Designing a minibinder against an M67 family metallopeptidase

The target, an M67 family metallopeptidase from a Deltaproteobacteria bacterium: MALDGGAVEAVRLERGALDAILAHARATHPEECCGAVVAAAGRDVVHRFTNIQGRLHAADAQAYPRDARTAYTPEPKELLAVLRAAEQPGARLAVFYHSHPRGGAYFSGEDRARALFDDEPAYPDVTYVVVSDVRTPGEARAFRWDDSARDFVEVALEIVP

The starting binder, 63 residues long: MTYKELTEELEKRLKKYKGPEPDLEAFIKVMREVIKENPDLTEKQVRHFIKAFGIPPEYALLN

This is the structural model for those sequences.
């Protein structure tokens, strides 16, 4: 892909991976889904996470005032397994994704806070993909950390075969 | 200590964990152990480590 040489690059995602993400969102509707994409051996491998937000809300509504319809929390062991898979030679953690069953595909302040460790990106090379699942087919938007802006910015998502 | 190193330590301890607690409580217990064994972490780093897994720091640290 020919880029303009600016601070923001388009992010490539295989059609099959996007289709799997959208399918995950539809299967989880009206709750948020979440997951990851590990790029390995030239392929995008989608890993679904169990969204445990509903269990957290039921267990402690003061600590977790929103349920899984408006929030997500990946099952932590599943998240760790993906981090390990992405550390194998030739693998890369490419995407974290989640869905909005009732709203647009924006990157919220909560999404931002979760993506930082000590004011630095916890995953500096990861693209965050948010899917709006209000309609079928869903809409996907992508966000990445931009060092010059010191913030996450929207990037173009290029779907490849 | 980096976020990556903390998550690697967490995974190592989880593989060896044999306690009877439910999966989420087992995870939080092991996370506390990692934090305790790394006393050079600042309060901010500890809170961000916990929050990166979607867990409120208050829940993980006070219980």
């Amino acid at each position: 892909m020919a880029l303009d040489g600016g601070a923001v690059e388009a992010v490539r995602l295989e059609r099959g991976a996007l289709d799997a993400i959208l399918a995950h969102a539809r299967a989880t509707h009206p709750e948020e889904c979440c997951g990851a994409v590990v790029a390995a051996a030239g392929r995008d491998v989608v890993h679904r996470f169990t969204n445990i937000q509903g269990r957290l809300h039921a267990a402690d509504a003061q600590a977790y005032p929103r349920d899984a319809r408006t929030a997500y929390t990946p099952e932590p062991k599943e998240l760790l397994a993906v981090l390990r898979a992405a550390e194998q030679p030739g693998a890369r953690l490419a995407v974290f994704y989640h869905s909005h069953p009732r709203g647009g595909a924006y990157f919220s302040g909560e999404d931002r806070a979760r993506a930082l460790f000590d004011d630095e990106p916890a995953y500096p090379d990861v693209t965050y993909v948010v899917v709006s699942d209000v309609r079928t087919p869903g809409e996907a938007r992508a966000f990445r950390w931009d060092d010059s802006a010191r913030d996450f910015v929207e990037v173009a998502l290029e779907i490849v075969p | 200590m980096t976020y990556k190193e903390l998550t690697e330590e967490l995974e190592k301890r989880l593989k060896k964990y044999k306690g009877p607690e439910p999966d989420l409580e087992a995870f939080i217990k092991v996370m506390r152990e990692v934090i305790k064994e790394n006393p050079d972490l600042t309060e901010k780093q500890v809170r961000h480590f916990i929050k990166a897994f979607g867990i409120p720091p208050e829940y993980a640290l006070l219980n």

The site on the target included a helical face, with nonpolar Pro76, Leu79, Leu80 and Leu83 among charged Lys77, Arg84 and Glu87. One loop supplied Phe117, Asp118, Asp119 and Tyr123, and another Asp60, Ala63 and Tyr64. All structures and binding outcomes here were computed, and none was measured. Each variant was built on and compared with the template, meaning the best design so far.

1. K4Y/F53W seemed, by prediction, to hurt binding. In the binder, Lys4 had formed a salt bridge with target Glu87, and Phe53 had packed against target Leu79 and Leu80. The variant could not be placed reliably, so either the lost charge or the larger ring may have been responsible.

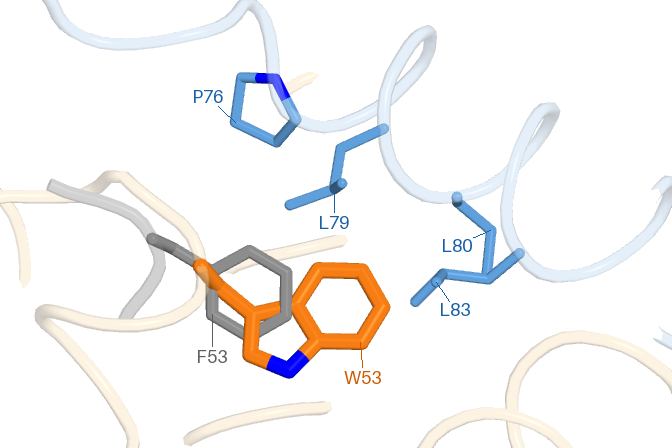
F53W near target Pro76, Leu79, Leu80 and Leu83, with the old side chain gray, the new one orange and target residues blue. Here and below, any dashes link polar atoms that lie close in one sampled model; the text goes by what most predictions agree on, which may be fewer bonds.

2. With L6V/L10F, the binder was predicted to hold the target far less firmly. Its first helix had rested Leu6 on target Phe117 and Leu10 on target Leu80. No dependable binding mode emerged, perhaps because shrinking one side chain while enlarging the other spoiled the fit.

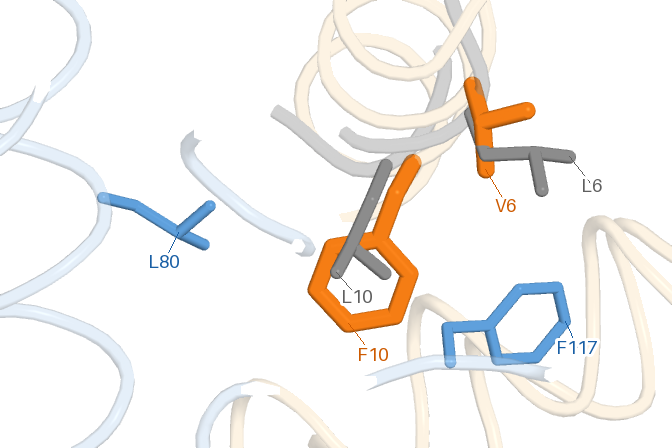
L6V and L10F near target Leu80 and Phe117.

3. E11D/R32K strengthened predicted binding and became the template. The shorter Asp11 still lay against target Arg84 but lacked the salt bridge of Glu11, and binder Leu10 loosened from target Leu80. Neither residue at position 32 touched the target steadily. These contacts did not explain the gain.

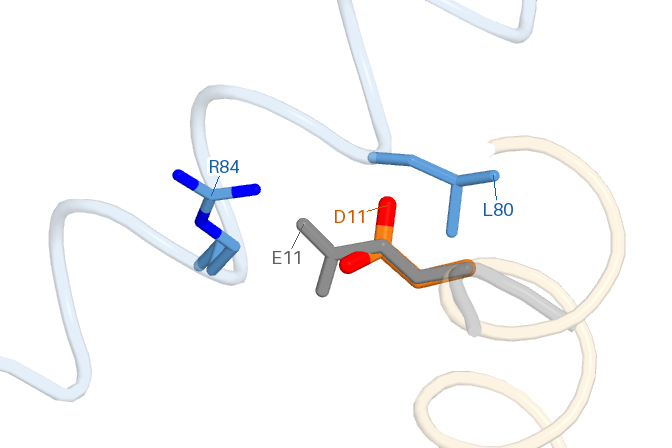
E11D near target Leu80 and Arg84.

4. After L6I/F49Q/F53A, computed affinity fell sharply. Binder Leu6 and Phe49 had both packed on target Phe117, and Phe53 on target Leu79 and Leu80. The new complex was too uncertain to interpret, although removing both aromatic rings probably cost much hydrophobic contact.

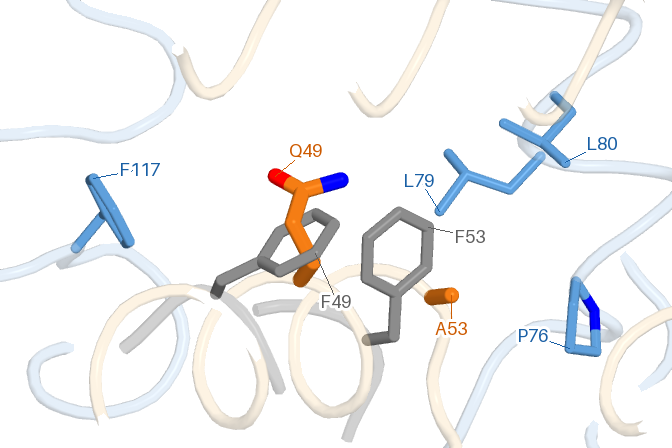
F49Q and F53A near target Pro76, Leu79, Leu80 and Phe117.

5. The modelled interface after K15D/A52G was much less stable. Binder Lys15 had packed against target Arg84 despite their like charges, whereas Asp15 only grazed it. Gly52 lost the faint contacts of alanine with target Leu79 and Arg114, and binder Gln45 lost its hydrogen bond to target Asp118. Glycine may have loosened the third helix, but it was not tested alone.

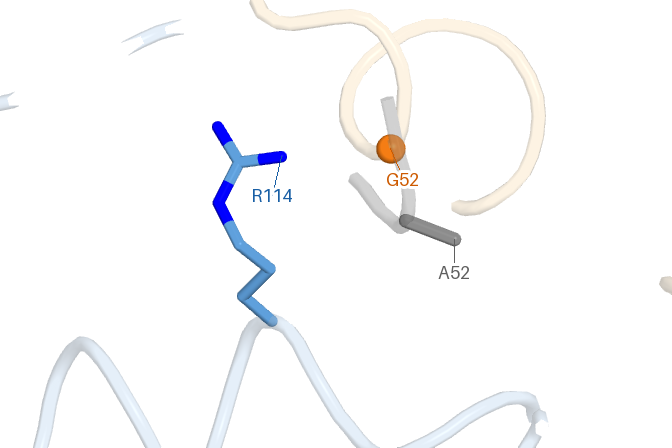
A52G near target Arg114.

6. L10V/Y59M appeared to hurt predicted binding badly. Binder Leu10 had just reached target Leu80, and valine made no steady contact. Met59, in the fourth helix, kept the tyrosine's packing on target Tyr64 but not on Ala63. Either loss could have mattered.

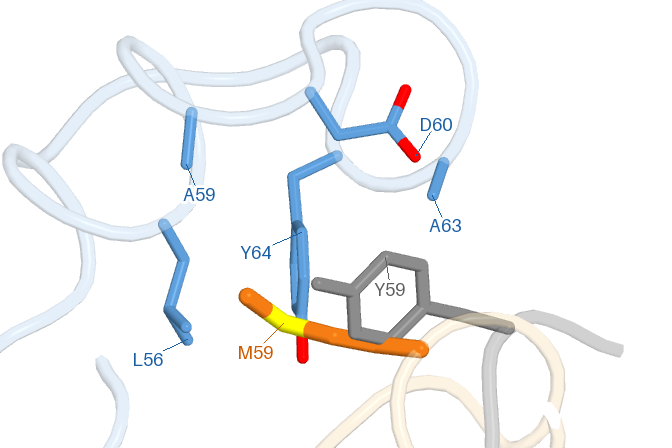
Y59M near target Leu56, Ala59, Asp60, Ala63 and Tyr64.

7. With L10M alone, the binder was expected to grip far more weakly, and its placement became uncertain. The light contact of Leu10 with target Leu80 hardly accounted for this. Since phenylalanine and valine had also appeared in poorer variants, leucine's particular shape may have supported the binder's own core.

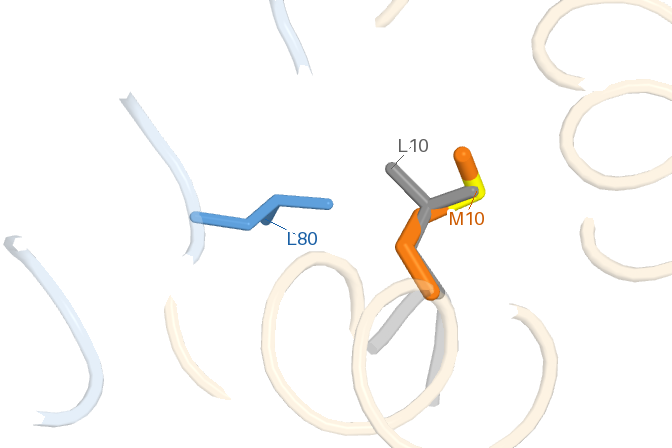
L10M near target Leu80.

8. The predicted effect of P22W was to weaken binding. Binder Pro22, in a loop, had made no steady target contact. Tryptophan packed on target Pro76 and Lys77, and the backbone of binder Pro20 gained a hydrogen bond to Lys77. Losing proline's rigidity may have outweighed these additions.

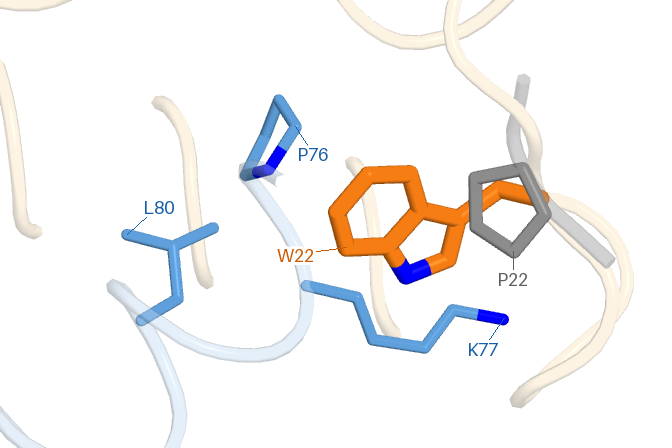
P22W near target Pro76, Lys77 and Leu80.

9. Following I55L, computed affinity increased, and the variant became the template. Both isomers only brushed target Tyr64 from a binder loop, but binder Leu10 regained its packing on target Leu80. The benefit was possibly indirect, through better seating of the binder.

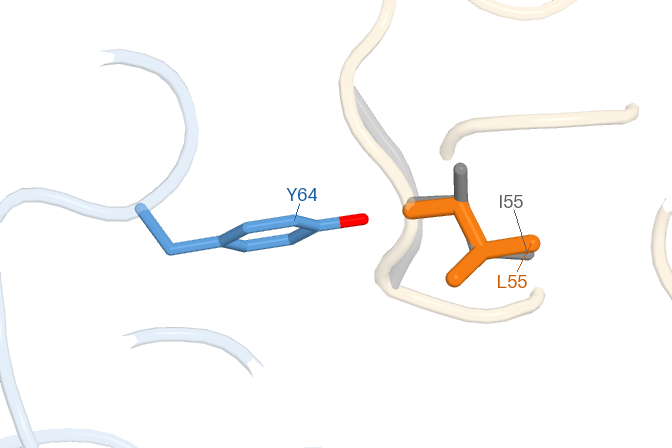
I55L near target Tyr64.

10. Y3F left the modelled interface far less stable. Phenylalanine kept the packing on target Phe117, Ala122 and Tyr123 but had no hydroxyl to hydrogen-bond with Tyr123. Binder Thr7 also lost contact with target Leu83. On this template, the hydroxyl may have helped position the first helix.

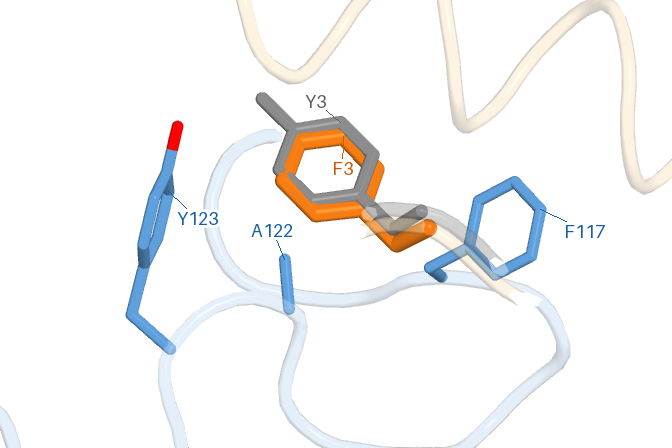
Y3F near target Phe117, Ala122 and Tyr123.

11. E8R seemed to hurt binding in the prediction. It turned a like-charge pairing with target Glu87 into a salt bridge, but binder Lys4 lost its own bridge to Glu87, and binder Asp11 its packing on target Arg84. Arginine thus appeared mainly to displace an existing partner.

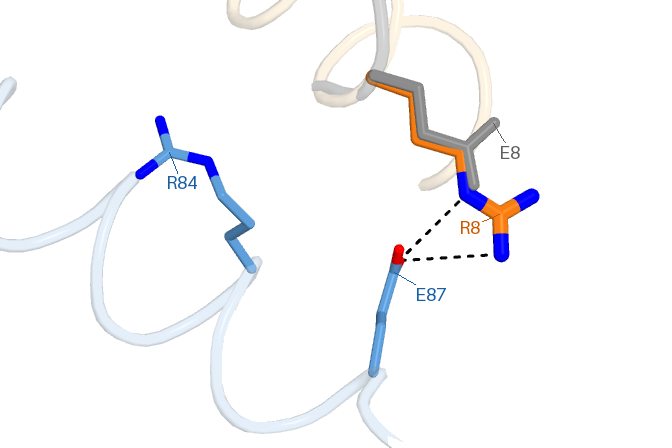
E8R near target Arg84 and Glu87.

12. With E8R/P56A, the binder was predicted to hold more firmly, and both mutations entered the template. Arg8 again took over target Glu87. Binder Pro56 had packed on target Tyr64, while Ala56 also reached Ala63 and made a backbone hydrogen bond to Tyr64, perhaps using the amide hydrogen that proline lacks. Comparison with variant 11 pointed to P56A as the source of the gain.

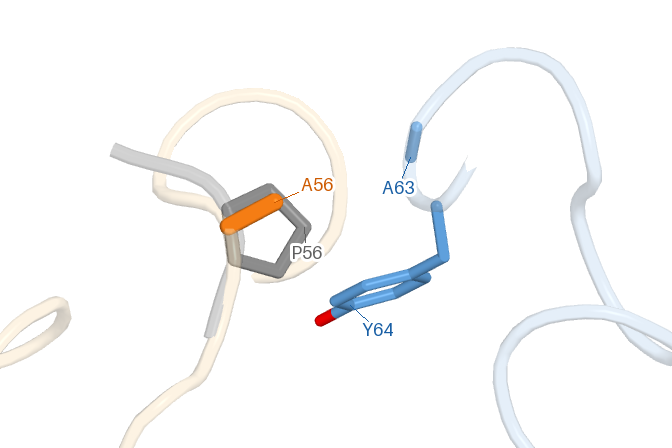
P56A near target Ala63 and Tyr64.

13. D11A/Q45W/Y59F weakened predicted binding. Ala11 packed on target Leu80 and Arg84 but gave up the salt bridge that Asp11 now made with Arg84. Trp45 lost the glutamine's packing on target Phe117 and Asp118 and its hydrogen bond to Asp118, while binder Tyr3 parted from target Tyr123. Phe59 added contact with target Leu56, evidently too little to compensate.

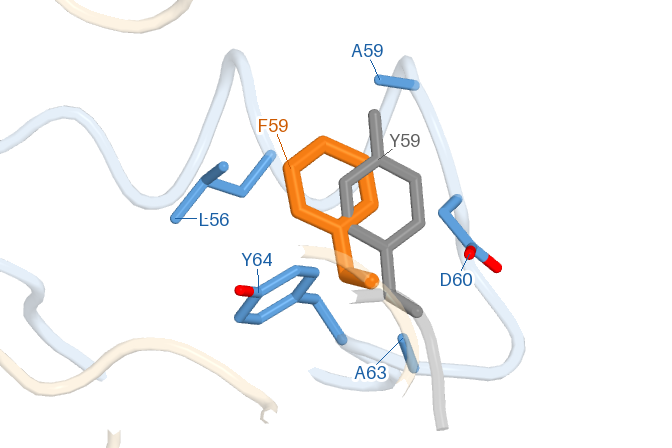
Y59F near target Leu56, Ala59, Asp60, Ala63 and Tyr64.

14. After D11T/H48D/Y59K, expected affinity rose, and all three were carried forward. Thr11 replaced the salt bridge to target Arg84 with packing and a hydrogen bond, and binder Thr7 also began hydrogen-bonding to Arg84. Asp48 kept the histidine's contacts with target Phe117 and the Asp118 backbone, despite the like charge. Lys59 traded packing on target Asp60 and Tyr64 for a salt bridge with Asp60. No single mutation could be credited.

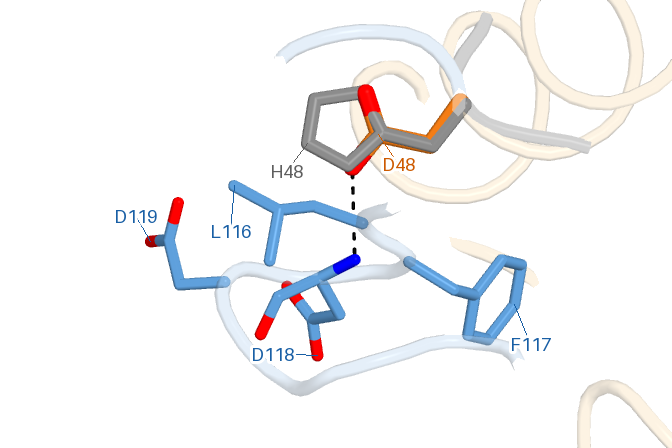
H48D near target Leu116, Phe117, Asp118 and Asp119.

15. With Y3F on this template, the modelled interface was about as stable as before, and Tyr3 was retained. As in variant 10, the ring still packed while the hydrogen bond to target Tyr123 disappeared, but this time no other contact was lost. The new bonds to target Arg84 may have steadied the first helix enough to make the hydroxyl dispensable.

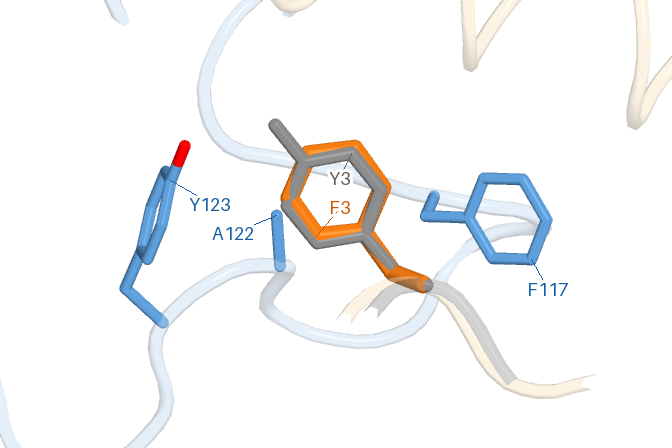
Y3F near target Phe117, Ala122 and Tyr123.

16. Y3L/K44N appeared to hurt computed binding. Leu3 packed on the same target residues as tyrosine, without the hydrogen bond. Binder Lys44 had packed on target Asp118 and paired with Asp119, whereas Asn44 only skimmed Asp118. Binder Thr7 and Thr11 also lost their hydrogen bonds to target Arg84. The missing ring, the missing charge or both could have been the cause.

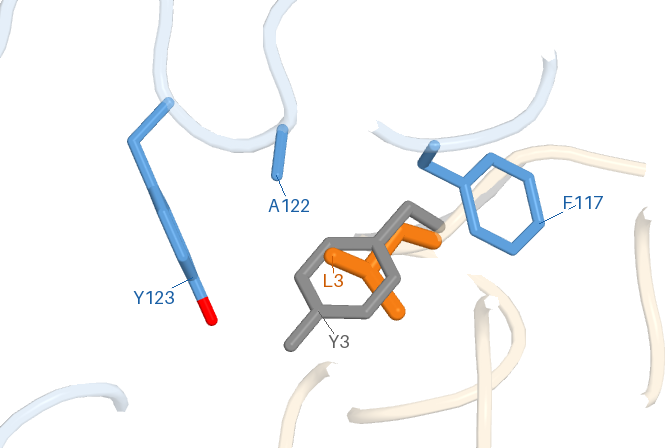
Y3L near target Phe117, Ala122 and Tyr123.

17. With Y3F/T11E/D48H, the predicted hold was much weaker. Glu11 packed on target Leu80 and abandoned the threonine's contacts with Arg84. His48 regained packing on target Asp118, while binder Lys44 lost it. Because Y3F alone had changed little on this template, the two reversions to starting residues were the likelier causes.

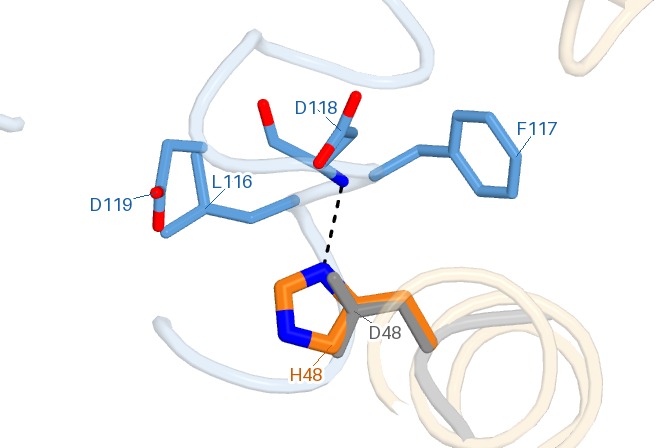
D48H near target Leu116, Phe117, Asp118 and Asp119.

18. R8D/A52W/K59S weakened modelled binding. Binder Ala52 had scarcely touched target Arg114, whereas tryptophan packed on target Leu79, Leu83, Phe96, Ala122 and Tyr123. However, Asp8 faced target Glu87 with like charge, leaving the salt bridge to binder Lys4, and Ser59 exchanged its predecessor's salt bridge with target Asp60 for a hydrogen bond. Binder Tyr3 and Thr7 lost contacts with target Tyr123 and Leu83, respectively, suggesting that the tryptophan crowded them.

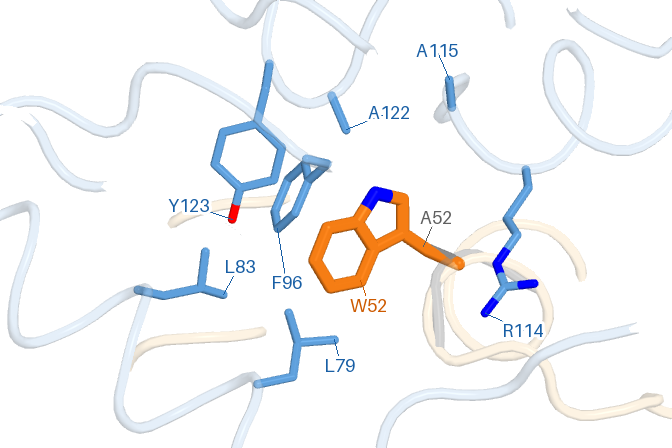
A52W near target Leu79, Leu83, Phe96, Arg114, Ala115, Ala122 and Tyr123.

The best design was variant 14, which carried E8R/E11T/R32K/H48D/I55L/P56A/Y59K relative to the start. It was predicted to bind far better than the starting binder, with a confidently modelled interface.

Its sequence: MTYKELTRELTKRLKKYKGPEPDLEAFIKVMKEVIKENPDLTEKQVRDFIKAFGLAPEKALLN

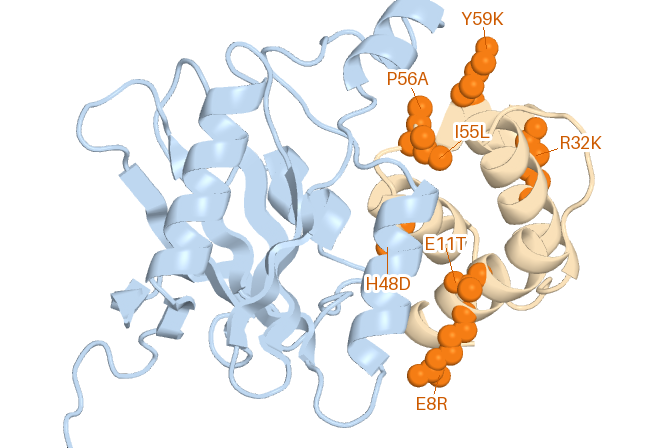
The final complex, with the target pale blue, the binder pale orange and side chains differing from the start as orange spheres.

For this target, the predictions favored a closely fitted hydrophobic center. Binder Leu10, Phe27 and Phe53 covered the target patch around Leu80, while Leu6, Phe49 and an aromatic ring at position 3 covered target Phe117. Tyrosine was the safer choice at 3, since its hydroxyl mattered on one template. In the binder's loop, leucine was preferred at 55 and alanine at 56, where the backbone could bond to target Tyr64.

Around this center, the favored design offered polar partners: binder Thr7 and Thr11 for target Arg84, Arg8 for Glu87, Asp23 for Lys77, Lys44 for Asp119, Gln45 and Asp48 for Asp118, and Lys59 for Asp60. Support for most came from combined mutations or contacts alone, and Arg8 by itself was unfavorable. The predictions argued against replacing binder Leu10 and, less directly, against changing Leu6, Phe49, Ala52 or Phe53. Tryptophan at binder positions 22, 45, 52 or 53 appeared only in poorer variants, even where it added contact.